The target is a rhodanese domain-containing protein from Alphaproteobacteria, possibly a single domain of it. Its binding site consists mostly of loops and is met here by a 63-residue minibinder.

Target sequence: MYRLPLAAAAAVFLIAAAPADSPVGVQEPDGYWQGALHGYTPPTLKGATVVDAATLAKLVAERKPVLLDVSDLDRKPAGLPPGGLWFPVHRNIPGSTWLPGSGDGDLDASAQATLKARVAELTSGDLDRPVVTYCHPDCWGSWNLGKRLVGLGYRQVHWFPQGIDGWQEGHDTTGSRPDKQWAARPSATAGQ

Starting binder: MTKEELIEKIIDTYEDFIYEVAAEFYKENGIIDKYLTVEQFEEIKKEALKLAIEEHKEDLKQQ

A model of the two together, with the target as the first chain:
């Protein structure tokens, strides 16, 4: 009866954790991802630079990039007590602009126009301004927004696939609210 | 700047600080469900207002 396999299995699991950073090769779709936003993404984004947390921290310190958080809004838990307030607070990278839903594959025309105008404002129209998109690990939203920014002509798009979860392992986060201009955007049903 | 512009800046700063103070409160107290009693939310708002006023104290002196 081999007791050594448990110790070897633990060592194998540590080595296998390194291959967990080598996911199944998800191919970049020709367009935006239209499926569920939670899922394995490609390891690449054509026209963009893929960054990790250490690289992003240097970029933030040296270049003051535009940071675009694509994370979804919080969902209210069931069974909360009466008499108080559910007050969700989203934490993100300090200085971020939080654009919930901006990573959807089928943004309508008014959302696309609002996004284009807002990013142009944040970058002061400078297509060489570094721009970072992020949300969470295994999140297509930030990939889609990054692809959209490349298509808009931004030349220094950085995709941060580790997202808020990777950042907070070694760096501060802050409470944040959705961008006011993005949150107030017209929609086909409300704006007409 | 106009008084109206300063008021808008202070309100924006105050709203941002509400979220920052609440985030730190949740972190410090291990609150996961993001539920606040009325008393807790009032304390968060008081701290946020104090920070917003301090942020704009020089502009307020010009009024």

The target offers a largely hydrophobic stretch from Leu80 to Val89, with charges at Asp74, Arg91, Arg177 and Lys180. All structures and binding effects below are computed by a model, not measured. Each mutant edits the binder's parent sequence, meaning the best design so far, and is compared with it.

## Mutant 1

What do Tyr26Phe in helix 1 and Lys34Arg in the binder's loop do?

Prediction: The pair is computed to be unfavorable. Arg34 keeps the lysine's contacts, including the salt bridge to target Asp74. Phe26 still rests on target Val89 but lacks the hydroxyl that bonded to the Phe87 backbone, which is the likelier cost.

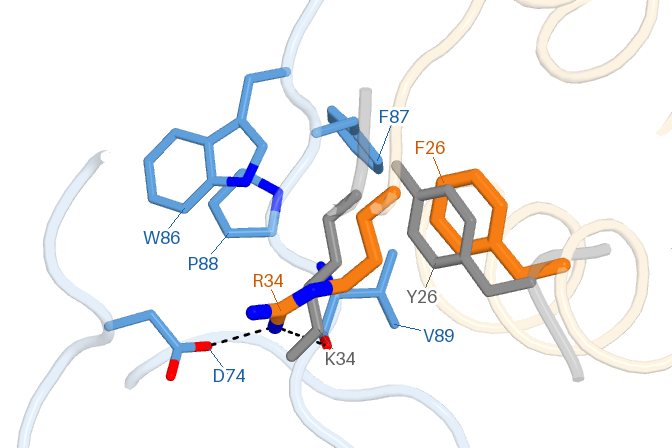
Lys34Arg and Tyr26Phe, with old side chains in gray, new ones in orange, and target Asp74, Phe87 and Val89 in blue. Each close-up shows one of several predicted models, with close polar atoms joined by dashes; the discussion ignores those that don't recur across predictions.

## Mutant 2

How does the binder fare with Ile18Ala in helix 1 and Asp33Gly in its loop?

Prediction: It is predicted to bind far worse, and the model cannot place it reliably. Ile18 lay against target Phe87, while Asp33 touched target Leu80 and made a backbone hydrogen bond to Trp86. Lost packing or a floppier loop could be responsible.

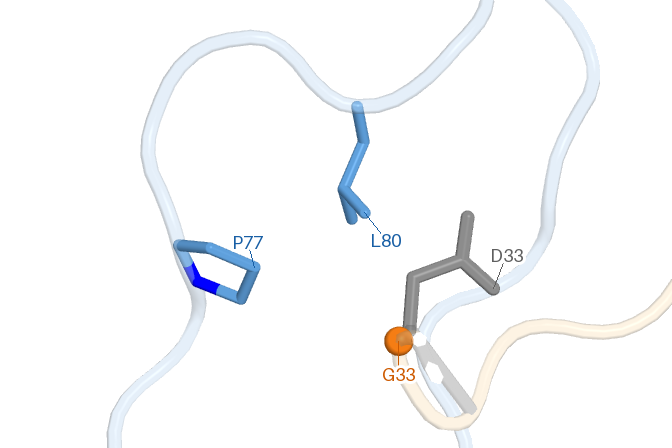
Asp33Gly beside target Pro77 and Leu80.

## Mutant 3

What follows from Ala23Gln in helix 1 with Phe41Trp in helix 2?

Prediction: These edits are predicted to destabilize the complex greatly, leaving no trustworthy binding arrangement. Ala23 sat against target Val89, and Phe41 against target Leu85 and Phe87. Either larger side chain might crowd the interface.

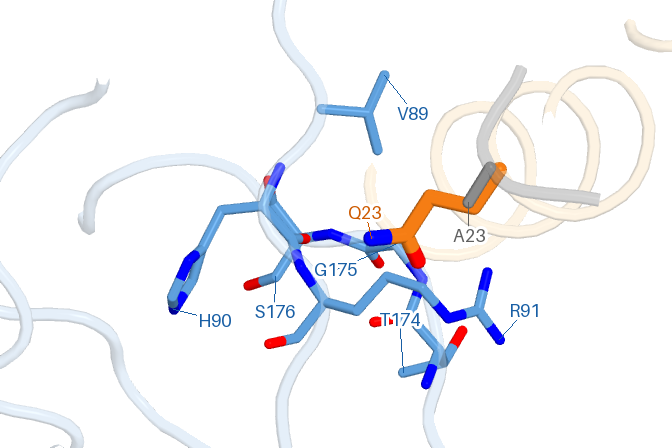
Ala23Gln, overlaid on the parent's pose, near target Val89, His90 and Arg91.

## Mutant 4

What does Lys34Tyr do in the binder's loop?

Prediction: It is predicted to bind better, and the edit joins the parent sequence. The salt bridge to target Asp74 goes, but the hydrogen bonds to the target backbone at Phe87 and Val89 remain. The ring packs against Phe87 as well as Pro88, suggesting that covering this nonpolar surface is worth more than the charge pair.

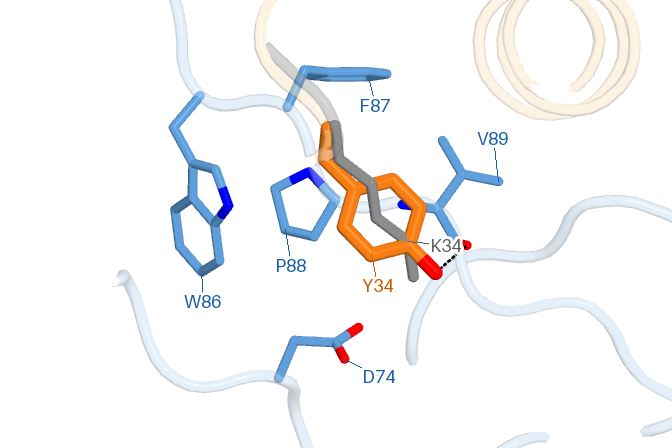
Lys34Tyr among target Asp74, Phe87, Pro88 and Val89.

## Mutant 5

What happens with Glu15Asp in helix 1?

Prediction: The mutant comes out behind in the prediction. Glu15 paired with target Arg177 and Lys180, whereas aspartate holds only Arg177, probably because it is shorter. Binder Asp12 also loses its bonds to Arg177, and binder Tyr19 leaves target Ser176.

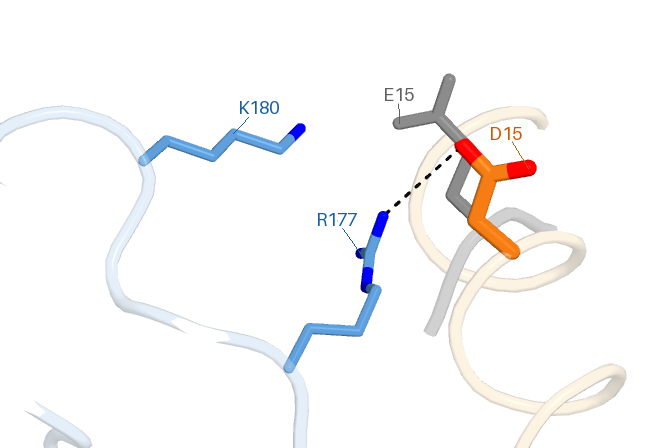
Glu15Asp with target Arg177 and Lys180.

## Mutant 6

What comes of Tyr19Met in helix 1 plus Leu36Ser in the loop?

Prediction: Computed binding is about unchanged, so the parent sequence stays. Met19 keeps target Phe87, Ser176 and Arg177, trading Val89 for Gly175. Ser36 loses packing against target Phe87 but retains the backbone bond to Leu85. Binder Glu15 and Glu24 lose salt bridges, perhaps offset by new packing from binder Glu15 and Val38.

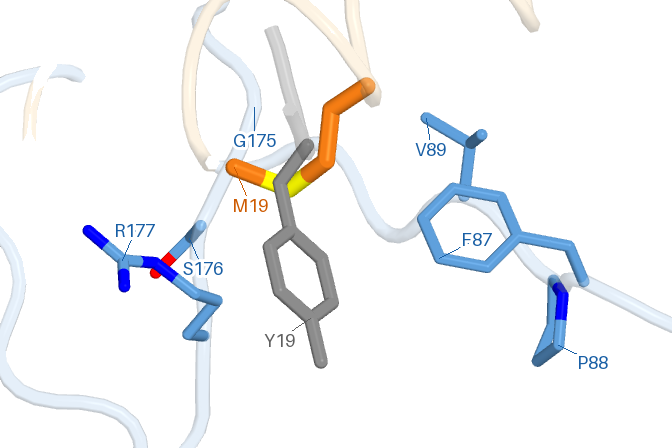
Tyr19Met near target Phe87, Val89, Gly175, Ser176 and Arg177.

## Mutant 7

How does Asp16Glu in helix 1 affect the complex?

Prediction: The edit is predicted to destabilize it. Asp16 formed a salt bridge with target Arg177, which Glu16 only grazes, and binder Asp12 loses its hold on target Arg177 and Lys180. The charge is the same, so the extra length seems to upset this cluster.

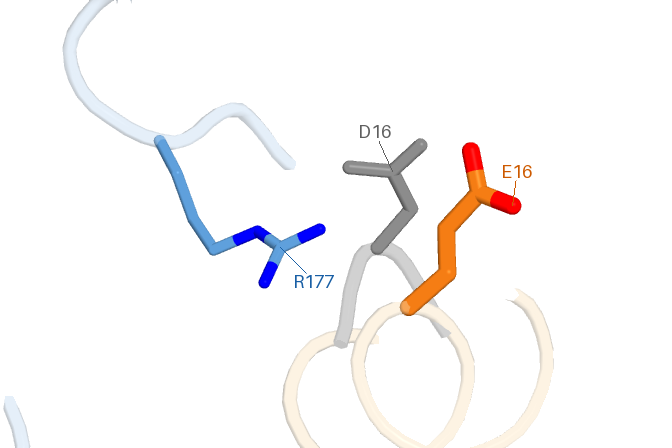
Asp16Glu next to target Arg177.

## Mutant 8

What about Tyr26Val in helix 1 with Tyr35Phe in the loop?

Prediction: This mutant is predicted to bind worse. Val26 still touches target Val89 but loses the hydrogen bond to Phe87. Phe35 gives up contact with target Leu80 and the bonds to the backbone of Pro81, Pro82 and Gly84. Either edit could carry the penalty.

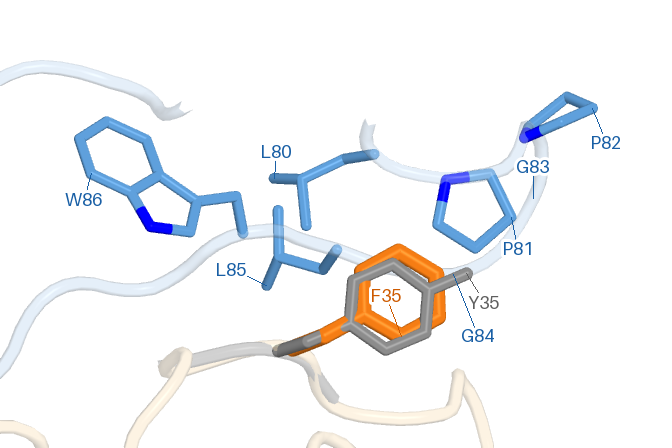
Tyr35Phe along the target loop from Leu80 to Trp86.

## Mutant 9

Where do Asp16Ser and Ala23Met, both in helix 1, leave the design?

Prediction: It falls behind in the prediction. Neutral Ser16 cannot keep the salt bridge to target Arg177, and binder Asp12 and Glu15 lose salt bridges too. Met23 lies against target Val89 and Arg91 as alanine did, but without the backbone hydrogen bond to Arg91. The weakened charge pairing plausibly contributes.

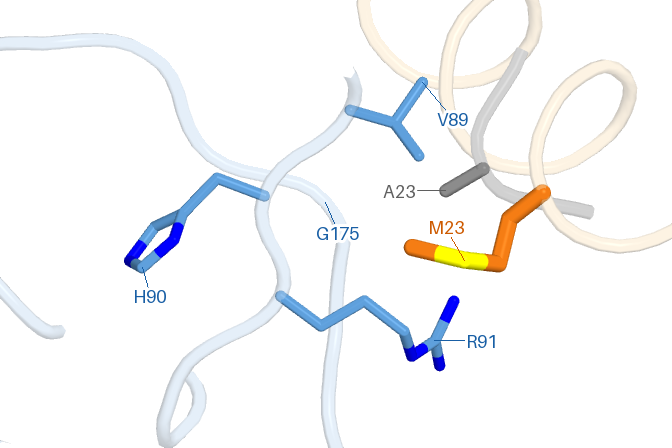
Ala23Met beside target Val89, His90, Arg91 and Gly175.

## Mutant 10

What is the effect of Asp12Glu and Ala23Arg in helix 1?

Prediction: Together they are computed to be unfavorable. Asp12 engaged target Arg177 and Lys180, while Glu12 finds no lasting partner. Arg23 brings positive charge close to target Arg91, which loses its salt bridge with binder Glu24. Both lost attraction and added repulsion may matter.

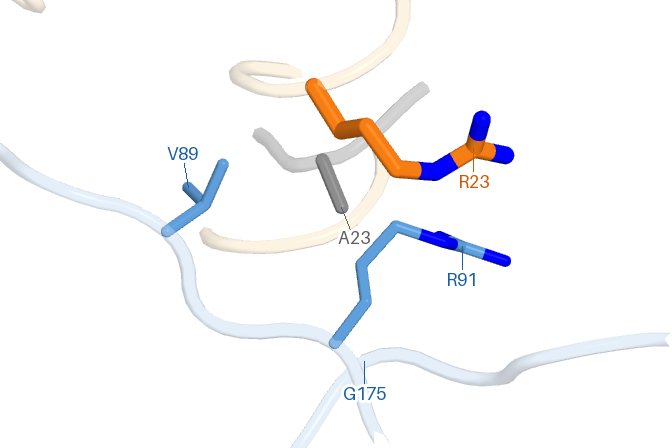
Ala23Arg with target Val89, Arg91 and Gly175.

## Mutant 11

What does Val38Ile do in helix 2?

Prediction: The mutant comes out roughly level in the prediction and is not kept. Both side chains merely brush target Gly83, so the added carbon apparently has little to cover.

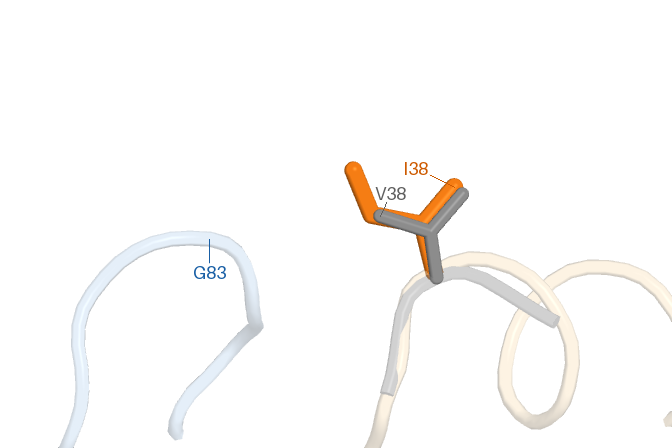
Val38Ile near target Gly83.

## Mutant 12

How does Val38Thr fare at the same spot?

Prediction: It is computed to be about neutral, and valine stays. Threonine is similar in shape but polar, and it too just skims target Gly83, consistent with a position on the interface's edge.

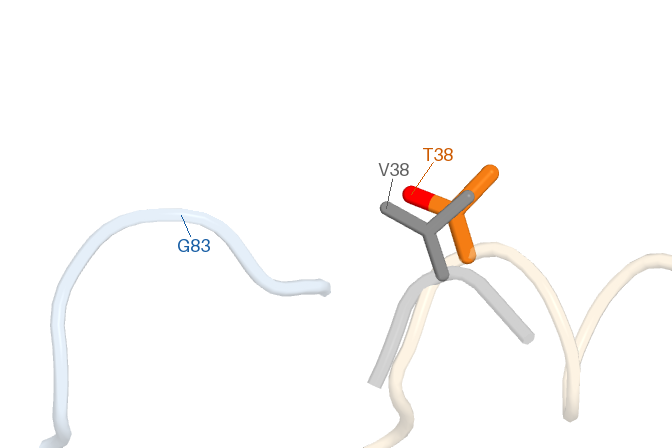
Val38Thr near target Gly83.

## Mutant 13

What follows from Leu36Val in the binder's loop?

Prediction: Predicted binding is much the same, and leucine is retained. Valine loses contact with target Phe87 yet preserves the backbone hydrogen bond to Leu85. As with serine, the main chain seems to matter more here than the side chain.

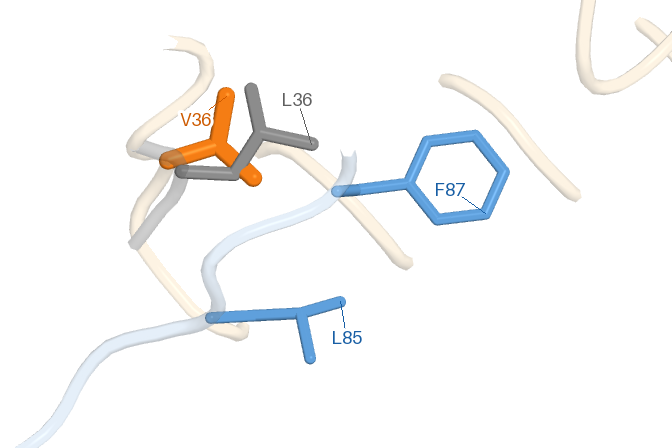
Leu36Val with target Leu85 and Phe87.

## Mutant 14

What happens with Asp12Val in helix 1 and Tyr35Val in the loop?

Prediction: The mutant lands far behind in the prediction. Uncharged Val12 loses target Arg177 and Lys180, and binder Glu15 also lets go of Lys180. Val35 touches only target Pro81 and Gly84, without tyrosine's hydrogen bonds. Separate patches lose contacts at once, so neither edit can be singled out.

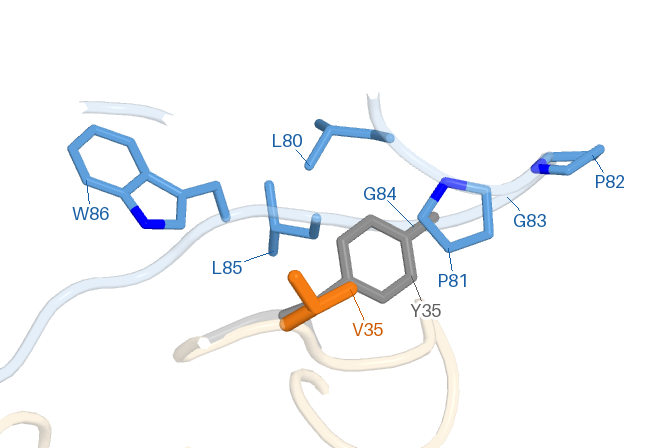
Tyr35Val along the target loop from Leu80 to Trp86.

## Mutant 15

What does Tyr26Ala alone do in helix 1?

Prediction: It is computed to be strongly unfavorable. Alanine loses the hydrogen bond to target Phe87 and hardly reaches Val89. Binder Tyr19 also slips off Val89, and binder Asp33 loses its bond to target Trp86, so the tyrosine may help seat its neighbors.

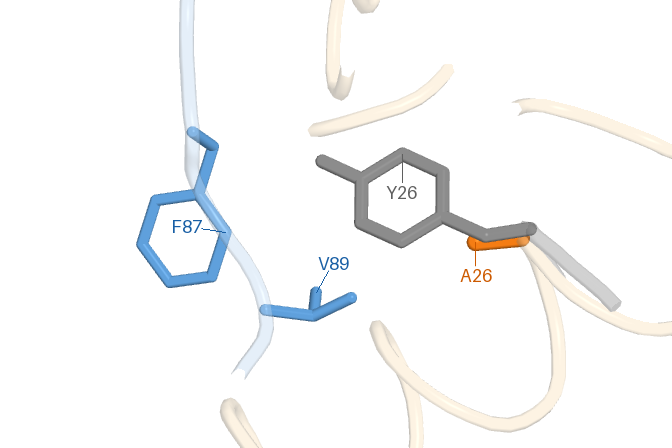
Tyr26Ala facing target Phe87 and Val89.

## Mutant 16

What comes of Lys27Glu in helix 1 with Tyr35Leu in the loop?

Prediction: The pair is predicted to stabilize the complex, and both edits enter the parent sequence. Lys27 held a positive charge near target Arg91, whereas Glu27 forms a salt bridge with it. Leu35 gives up tyrosine's hydrogen bonds and nestles against target Leu80, Pro81 and Trp86, while binder Asp33 loses its bond to Trp86. Turning repulsion into attraction is a plausible gain, though neither edit is tested alone.

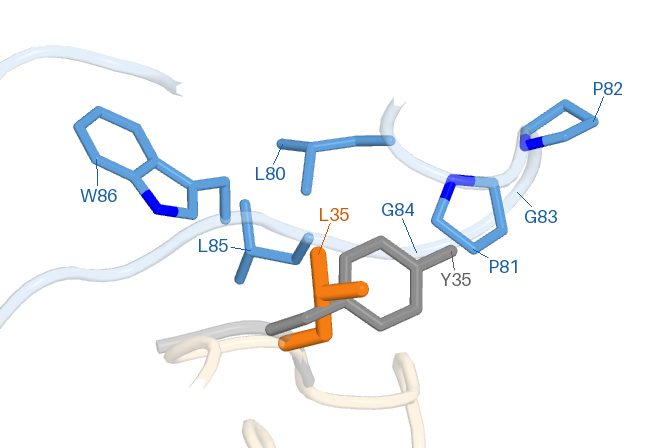
Tyr35Leu along the target loop from Leu80 to Trp86.

## Mutant 17

How does the binder respond to Tyr26Asn in helix 1?

Prediction: It is predicted to bind far worse, with no dependable placement on the target. Asparagine can form hydrogen bonds, but is probably too short and polar to reach the target's Phe87 backbone and cover Val89 as tyrosine did.

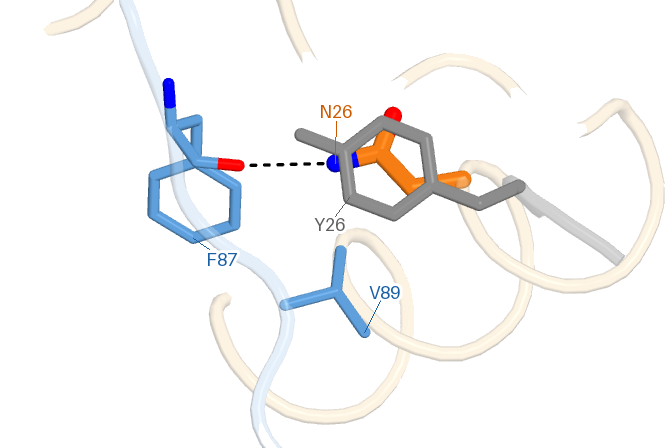
Tyr26Asn with target Phe87 and Val89.

## What does this target want from a binder?

The best design carries Lys27Glu, Lys34Tyr and Tyr35Leu, and is predicted to bind far better than the start, with a confidently modelled interface.

Final binder: MTKEELIEKIIDTYEDFIYEVAAEFYEENGIIDYLLTVEQFEEIKKEALKLAIEEHKEDLKQQ

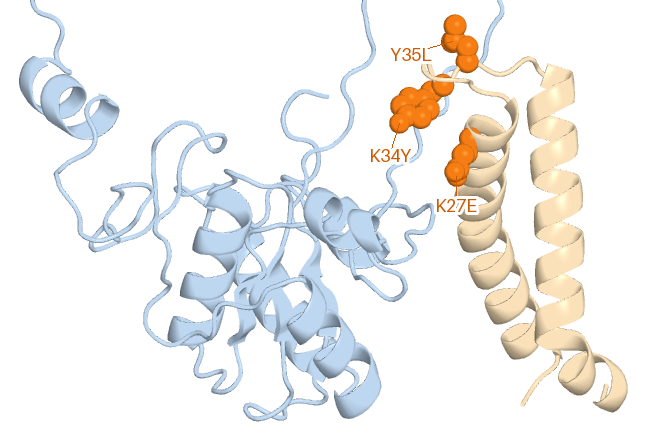
The final complex, with the target pale blue, the binder pale orange, and side chains changed from the start as orange spheres.

The predictions favor hydrophobic cover for target Phe87 and Val89, supplied by binder Ile18, Tyr19, Ala22, Ala23, Tyr26, Tyr34 and Phe41. Tyrosine is preferred to lysine at binder position 34, and at 26 it combines packing with a hydrogen bond: every mutant replacing it falls behind. Leucine at 35 fits against target Leu80, Pro81 and Trp86, at least alongside binder Glu27. Binder positions 36 and 38 tolerate the substitutions tried.

The predictions also favor acids facing the target's basic residues: binder Asp12, Glu15 and Asp16, at those lengths, toward Arg177 and Lys180, and binder Glu24 and Glu27 toward Arg91. They argue against resizing or neutralizing the acids at 12, 15 and 16 in the ways tried. On the less certain evidence of paired edits, they also disfavor positive charge near target Arg91, bulk at binder position 23, and trimming binder Ile18 and Asp33 together.